Interviewer: The starting design is a 93-residue minibinder: GDEEAKEAQIEYLVGALRSYMSEELEAEFRAILRGTEEELERKASDLLRRLMVESGLAPRLVRAIFVHALDDDEVADRVAQRTIAAAREELRQ

Its target is a DUF6879 domain-containing protein from Pseudonocardia: MIDEQQLEAAIDEHFHCPGDKLFRMECLPRYMASEGEESDFQRYLAGADGPDMERKEQWLAILRAEEARGLISYRVRAFSNTMTEYERYEADWCYVHNAAAGEDISVLRDGEHDAPASVIREDFWLVNDALLIPMQYDEYGRFLSADIVTDPETIAPYLRARDDAHTAAEPFRPWWDRHPELHQRQKAA

Backbone model:
Amino acid sequence: MIDEQQLEAAIDEHFHCPGDKLFRMECLPRYMASEGEESDFQRYLAGADGPDMERKEQWLAILRAEEARGLISYRVRAFSNTMTEYERYEADWCYVHNAAAGEDISVLRDGEHDAPASVIREDFWLVNDALLIPMQYDEYGRFLSADIVTDPETIAPYLRARDDAHTAAEPFRPWWDRHPELHQRQKAA
Amino acid sequence: GDEEAKEAQIEYLVGALRSYMSEELEAEFRAILRGTEEELERKASDLLRRLMVESGLAPRLVRAIFVHALDDDEVADRVAQRTIAAAREELRQ
């Protein structure tokens, strides 16, 4: 079991050279990722005009630097059929900006996209087809711990799950453009 | 021109790290970014090492700062690797 700093170190140890590949599968209806993200989510619910762009520049700086160095990074985000308030926030205030900056985000939404049985509905990272990092969260979406898995037999179904999820998913921006009903927040009257 | 682009880059990098820095440290970081490349390599490495140890600055963000701040990708990678290694050694103690 490893904590968040150990997770960041493990990813960095295997994902920093041109051609290195990082995949993220995200499946929870809600995350409590950081104080800054939680603050933005509460501001979103309160009707604020937009996210804290200075805080977002941390992620955008990483994304741009990694892309410039030839690192390959992508994610599949599994969304609920009836989008939760958090999922709406994430799409509107995070993914709109992240995808515009070049982040490779694909959406796999219940009831809209047909996911084959091989898709694994768990949160995990895969690094270079050789390192699997399963993630554990509490019921509120707070990160608890991760594991490091290097056994090829254990990893193999996750490699298939990644590829099948990505094939079944839709790129975020075209998906978002087809769902204008999701662009509106439910505001307090 | 080149001066406007440099200042925009400085504000970009400062913005990316602002949540980790006091106003005093922010001013120090600006001064480092305006300095020579040799000063940047040495002083930014020390500052970012401290932020990793004291405030949990992520290695991926450290690498990003050097990639954006230095013209040569090999230099950026080398300096980032040294910075990260030094921080990890300090944390083990």
């Amino acid at each position: 079991m490893i904590d968040e700093q150990q997770l960041e170190a493990a990813i960095d140890e295997h994902f920093h050279c041109p051609g290195d590949k990082l995949f993220r599968m995200e499946c929870l209806p809600r995350y409590m990722a950081s104080e800054g993200e939680e603050s933005d989510f509460q501001r979103y619910l309160a009707g604020a005009d937009g996210p804290d762009m200075e805080r977002k520049e941390q992620w955008l700086a990483i994304l741009r630097a990694e892309e410039a160095r030839g690192l390959i990074s992508y994610r599949v985000r599994a969304f609920s059929n009836t989008m939760t308030e958090y999922e709406r926030y994430e799409a509107d205030w995070c993914y709109v900006h992240n995808a515009a900056a070049g982040e490779d985000i694909s959406v796999l939404r219940d009831g809209e996209h047909d996911a084959p049985a091989s898709v694994i509905r768990e949160d995990f990272w895969l690094v270079n087809d050789a390192l699997l990092i399963p993630m554990q969260y509490d019921e509120y979406g707070r990160f608890l711990s991760a594991d490091i898995v290097t056994d090829p037999e254990t990893i193999a179904p996750y490699l298939r799950a990644r590829d099948d999820a990505h094939t079944a998913a839709e790129p975020f921006r075209p998906w978002w453009d087809r769902h204008p009903e999701l662009h509106q927040r439910q505001k307090a009257a | 021109g080149d001066e406007e682009a440099k200042e925009a880059q400085i504000e970009y990098l400062v913005g990316a790290l602002r949540s980790y820095m006091s106003e005093e440290l922010e001013a120090e970081f600006r001064a480092i970014l305006r300095g020579t490349e040799e000063e940047l390599e040495r002083k930014a490495s020390d500052l970012l090492r401290r932020l990793m140890v004291e405030s949990g600055l992520a290695p991926r963000l450290v690498r990003a700062i050097f990639v954006h701040a230095l013209d040569d990708d090999e230099v950026a990678d080398r300096v980032a690797q040294r910075t990260i290694a030094a921080a990890r050694e300090e944390l083990r103690q």

How does the binder sit?

Designer: Its first and fourth helices lie against the target helix spanning E54 to R69, while its fourth and fifth reach target D12. All structures and binding changes here are computed, not measured. Each variant is compared with the reference, the best design so far.

Interviewer: Take Y to M at binder position 12, with R to V at 60.

Designer: Y12 touches target A61 and hydrogen-bonds to R64; R60 lies against target W59 and I62 and pairs with E66. The variant is predicted to bind far worse, with no reliable placement. Either lost polar contact could matter.

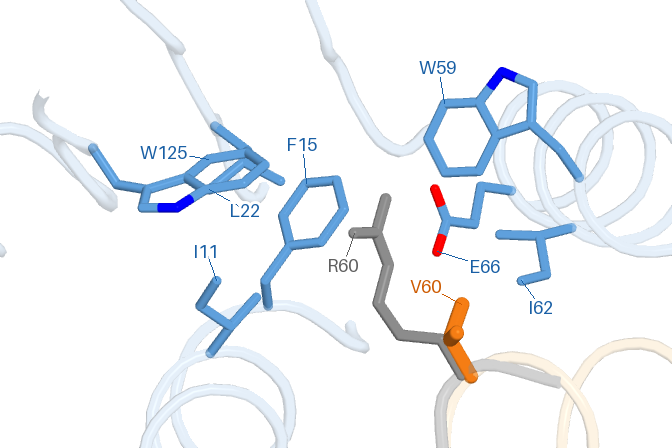
R to V at 60 overlaid on the reference pose, old side chain gray, new orange, and target residues including W59, I62 and E66 blue. These views use one predicted model apiece and draw its polar contacts as dashes; the text follows the consensus of the predictions, so the two can differ.

Interviewer: And A to W at position 64?

Designer: A64 rests against target I62. The calculation strongly disfavors the swap and settles on no clear complex. Tryptophan probably cannot fit between the helices.

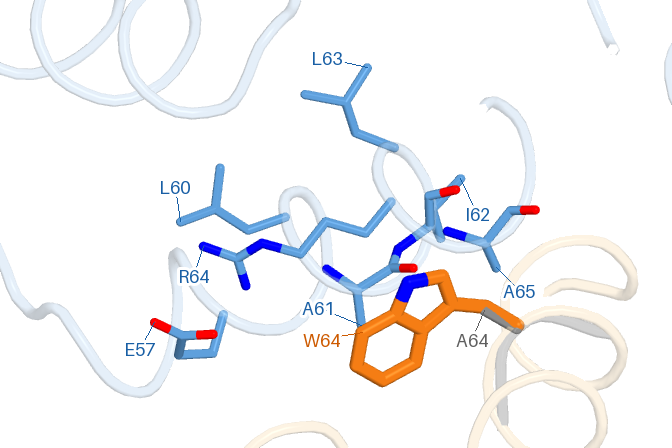
A to W at 64, overlaid near target A61, I62 and A65.

Interviewer: What about A to G at position 16, with D to N at 77?

Designer: A16 grazes target E57, Q58 and A61; D77 forms a salt bridge with target R69. The pair is predicted to weaken binding greatly. G16 grazes only Q58, and N77 meets R69 without a charge. Glycine's flexibility or the lost bridge may be responsible.

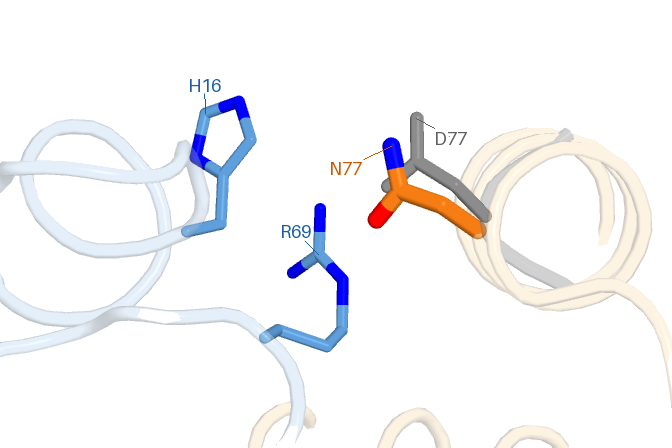
D to N at 77, with target H16 and R69.

Interviewer: R to Y at position 63?

Designer: R63 pairs with target D12 and touches H16, though it sits near the target's positive R69. Predicted binding is far worse, and the arrangement uncertain. The salt bridge seems to outweigh any repulsion.

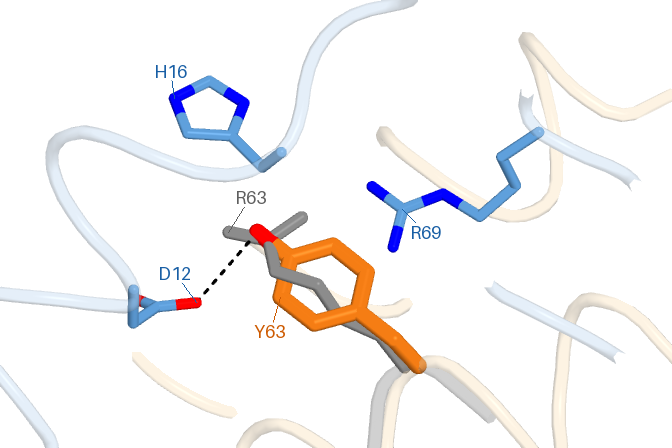
R to Y at 63, with target D12, H16 and R69.

Interviewer: How about A to I at position 16, plus P to K at 59?

Designer: A16 skims the target helix, and P59 rests on target D12. This variant is heavily disfavored by the calculation. With no dependable structure, neither swap can be singled out.

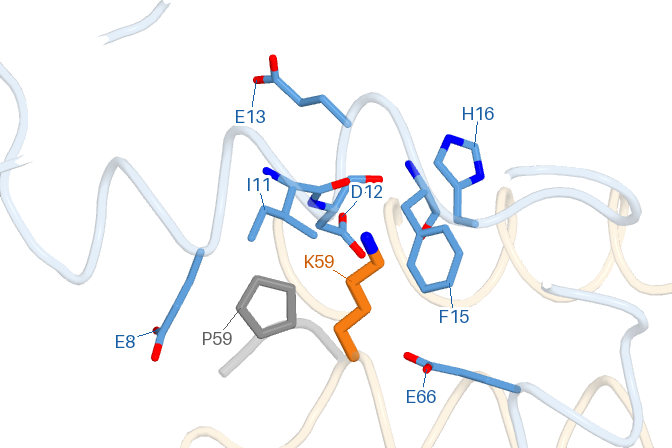
P to K at 59, overlaid near target E8, D12 and E13.

Interviewer: V to K at position 67?

Designer: V67 sits against target A65 and R69. Lysine is predicted to weaken binding sharply, leaving the placement unresolved. Its positive charge may repel R69.

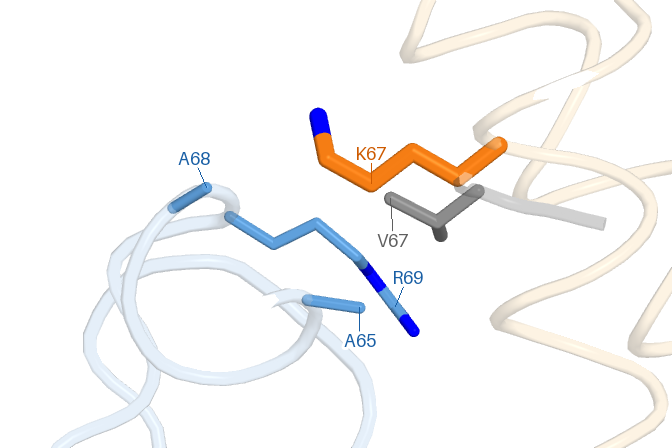
V to K at 67, with target A65, A68 and R69.

Interviewer: And R to M at position 60?

Designer: R60 reaches past target W59 and I62 to E66. The variant is predicted to bind much worse, without a trustworthy fit. Methionine, like valine, cannot form the salt bridge, so hydrophobic contact alone appears insufficient.

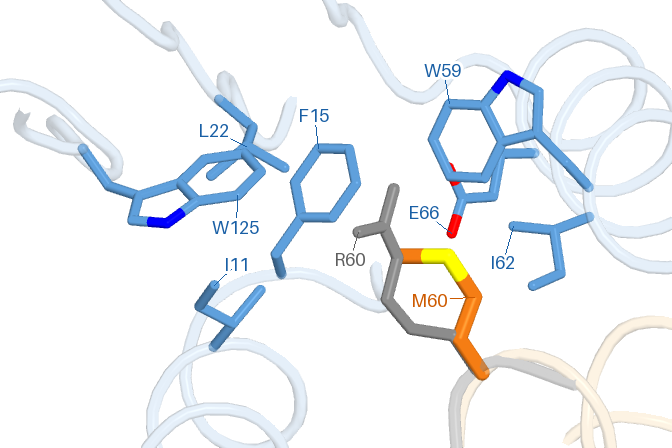
R to M at 60, overlaid near target W59, I62 and E66.

Interviewer: What does S to R at position 19 do?

Designer: S19 hydrogen-bonds to target Q58. Arginine is strongly disfavored by the calculation, and no clear arrangement emerges. The spot may need a short side chain.

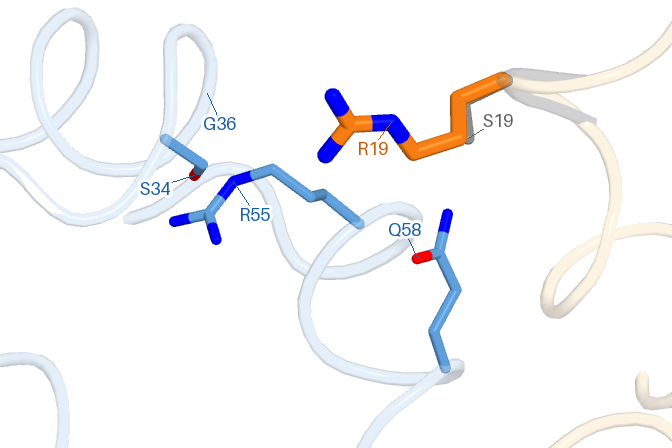
S to R at 19, overlaid near target R55 and Q58.

Interviewer: R to Y at position 18?

Designer: R18 forms a salt bridge with target E54. Predicted binding is about unchanged, so the swap is not kept. Tyrosine only brushes E54, suggesting this bridge is dispensable.

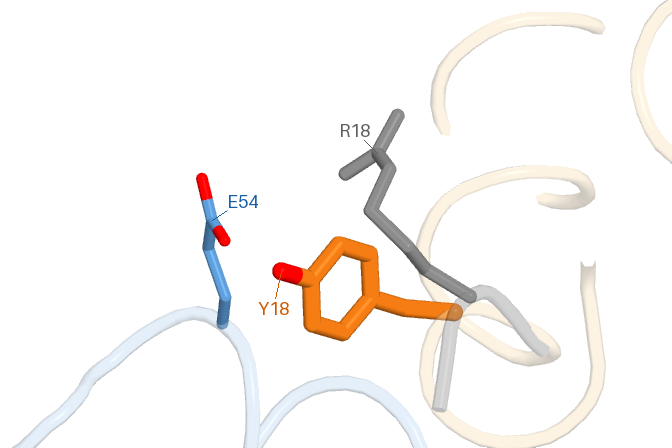
R to Y at 18, with target E54.

Interviewer: Consider A to S at position 64, with V to L at 67.

Designer: A64 contacts target I62, and V67 target A65 and R69. Together the swaps are predicted to weaken binding greatly, with no reliable docking. Added polarity at 64 or bulk at 67 could spoil a close fit.

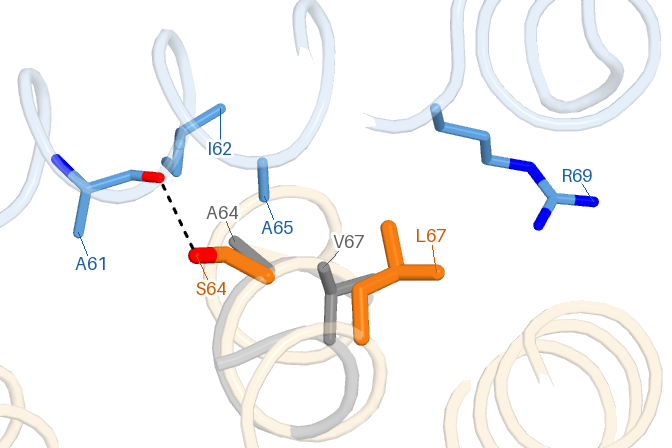
A to S at 64 and V to L at 67, with target I62, A65 and R69.

Interviewer: H to L at position 68, with I to Y at 84?

Designer: H68 hydrogen-bonds to the target's A61 backbone and touches its R64 and A65; I84 hardly reaches target D12. Predicted binding is far worse, and the geometry unclear. Leucine cannot make that hydrogen bond, though tyrosine's bulk might also contribute.

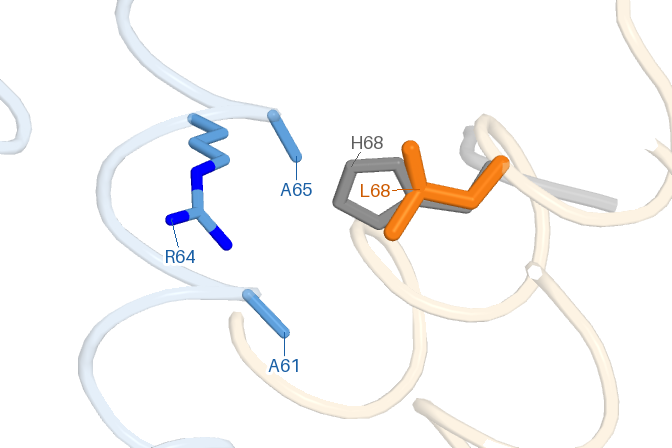
H to L at 68, overlaid near target A61, R64 and A65.

Interviewer: Y to R at position 12?

Designer: Y12 contacts target A61 and R64. Arginine is predicted to strengthen binding, and this variant replaces the start as the reference. R12 lies against target E57, while binder A16 settles onto target E57 and Q58. A positive charge plausibly suits that acidic neighborhood.

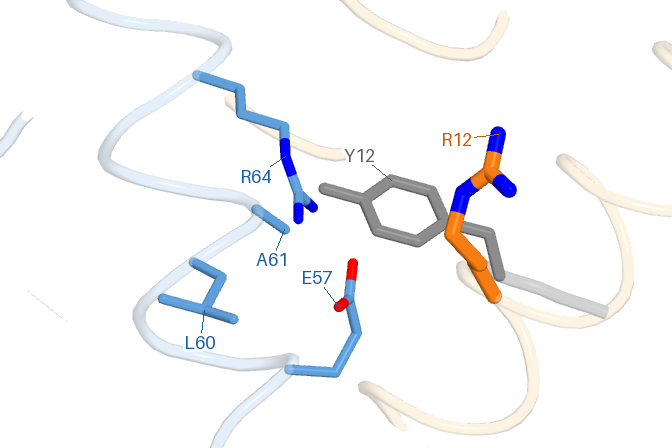
Y to R at 12, with target E57, A61 and R64.

Interviewer: What about A to I at position 64?

Designer: A64 now touches target A61 as well as I62. The calculation strongly disfavors isoleucine and yields no convincing complex. As with tryptophan, crowding is the likely cause.

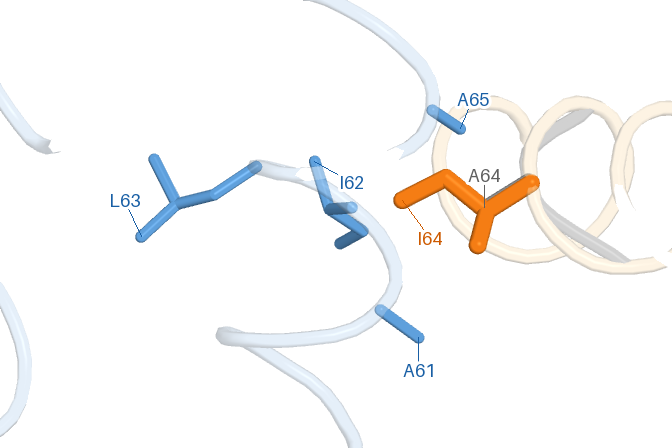
A to I at 64, overlaid near target A61, I62 and A65.

Interviewer: R to N at position 18, with G to S at 56?

Designer: R18 pairs with target E54, and G56, in a loop, skims target Q5 and E8. The variant is predicted to bind far worse, its placement uncertain. Since tyrosine is tolerated at 18, the loop may need glycine's flexibility, but neither swap is isolated.

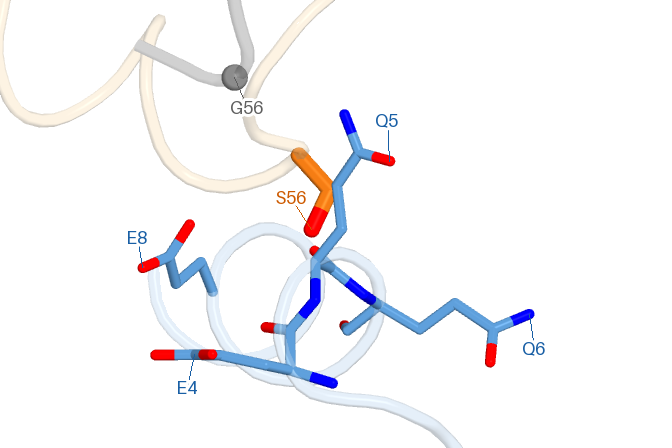
G to S at 56, overlaid near target Q5 and E8.

Interviewer: And L to V at position 61, with D to N at 77?

Designer: L61 lies against target Q58 and I62; D77 pairs with target R69. The combination is heavily disfavored by the calculation. V61 keeps both partners, but N77 scarcely reaches R69. Binder S19 loses its hydrogen bond and binder R88 leaves target A9, although binder A58 gains target E8. Both variants carrying N77 fare badly, which casts suspicion on the lost charge.

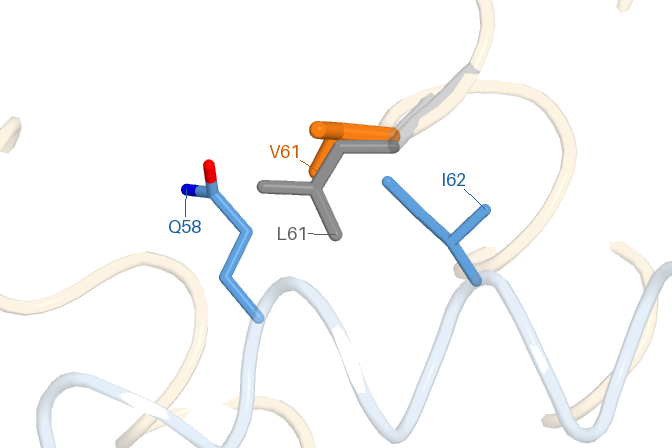
L to V at 61, with target Q58 and I62.

Interviewer: D to N at position 73?

Designer: D73, in the fifth helix, has no consistent target contact. Predicted binding stays about level, and the reference stands. N73 touches target R69, apparently to little effect.

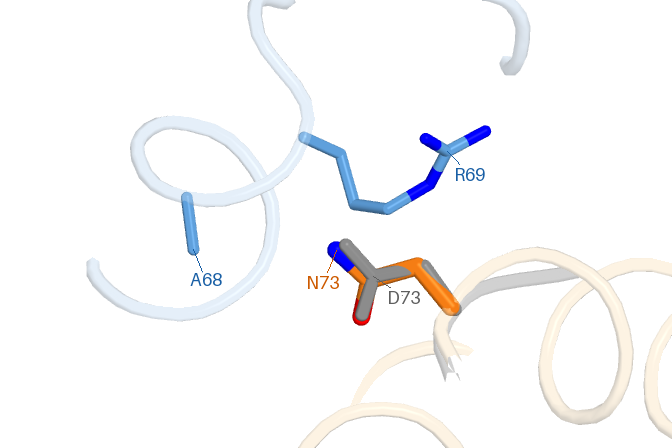
D to N at 73, with target A68 and R69.

Interviewer: How does R to E at position 18 fare?

Designer: R18 still pairs with target E54. Glutamate is predicted to weaken binding severely, with no dependable placement. Given the tolerance for tyrosine, repulsion from E54 is a likelier cause than the missing bridge.

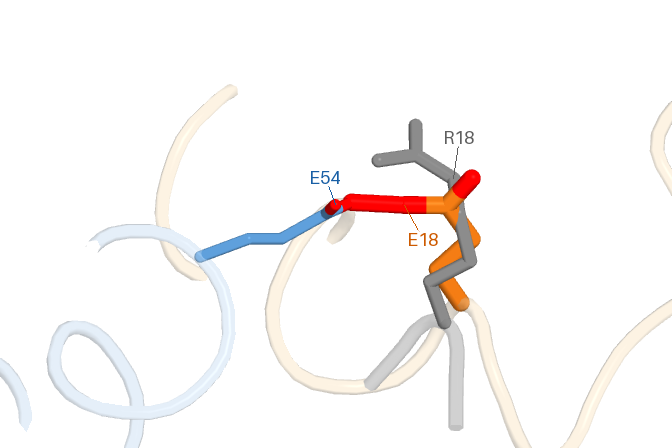
R to E at 18, with target E54.

Interviewer: A to I at position 16, with A to S at 58?

Designer: A16 touches target E57 and Q58, with a backbone hydrogen bond to the latter; the binder's loop residue A58 grazes target E8. This variant is predicted to bind better and becomes the reference. I16 keeps those contacts and adds target A61, S58 still only grazes E8, and binder R12 leaves E57. Fuller packing by isoleucine is a plausible but unisolated cause. Its earlier poor showing may reflect the accompanying K59, or having tyrosine at 12.

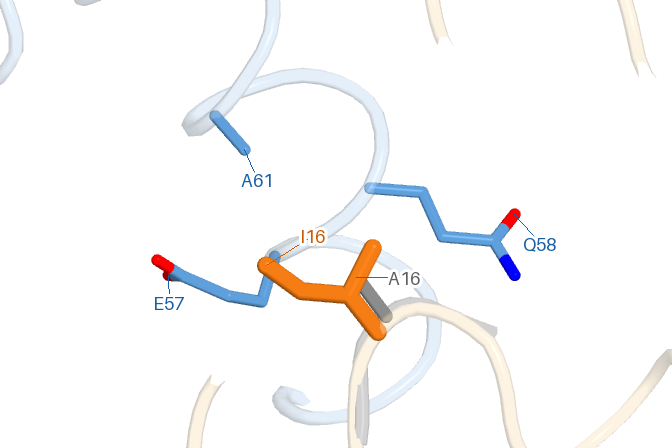
A to I at 16, with target E57, Q58 and A61.

Interviewer: Which design comes out best overall?

Designer: The one carrying Y to R at 12, A to I at 16 and A to S at 58. It is predicted to bind far better than the start, with a confidently modelled interface: GDEEAKEAQIERLVGILRSYMSEELEAEFRAILRGTEEELERKASDLLRRLMVESGLSPRLVRAIFVHALDDDEVADRVAQRTIAAAREELRQ

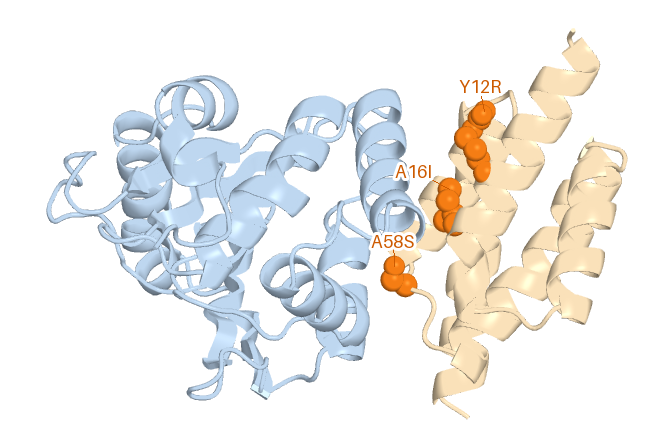
The final complex, target pale blue and binder pale orange, with side chains that differ from the start as orange spheres.

Interviewer: So what does this target want from a binder?

Designer: The predictions favor a closely fitting fourth helix, with binder L61, A64 and V67 covering the target's Q58, I62 and A65, and binder H68 hydrogen-bonding to the target backbone. Complementary charges surround that patch: binder R60, R63 and D77 meet target E66, D12 and R69, respectively. On the first helix, they favor arginine at 12, a small hydrogen-bonding serine at 19, and probably a larger hydrophobic residue at 16. The evidence for positions 16, 61, 68 and 77 comes only from paired swaps.

They disfavor bulk at 64, lysine at 67, arginine at 19, and losing the arginines at 60 or 63. Position 18 can give up its salt bridge, but a negative charge there, facing target E54, is best avoided.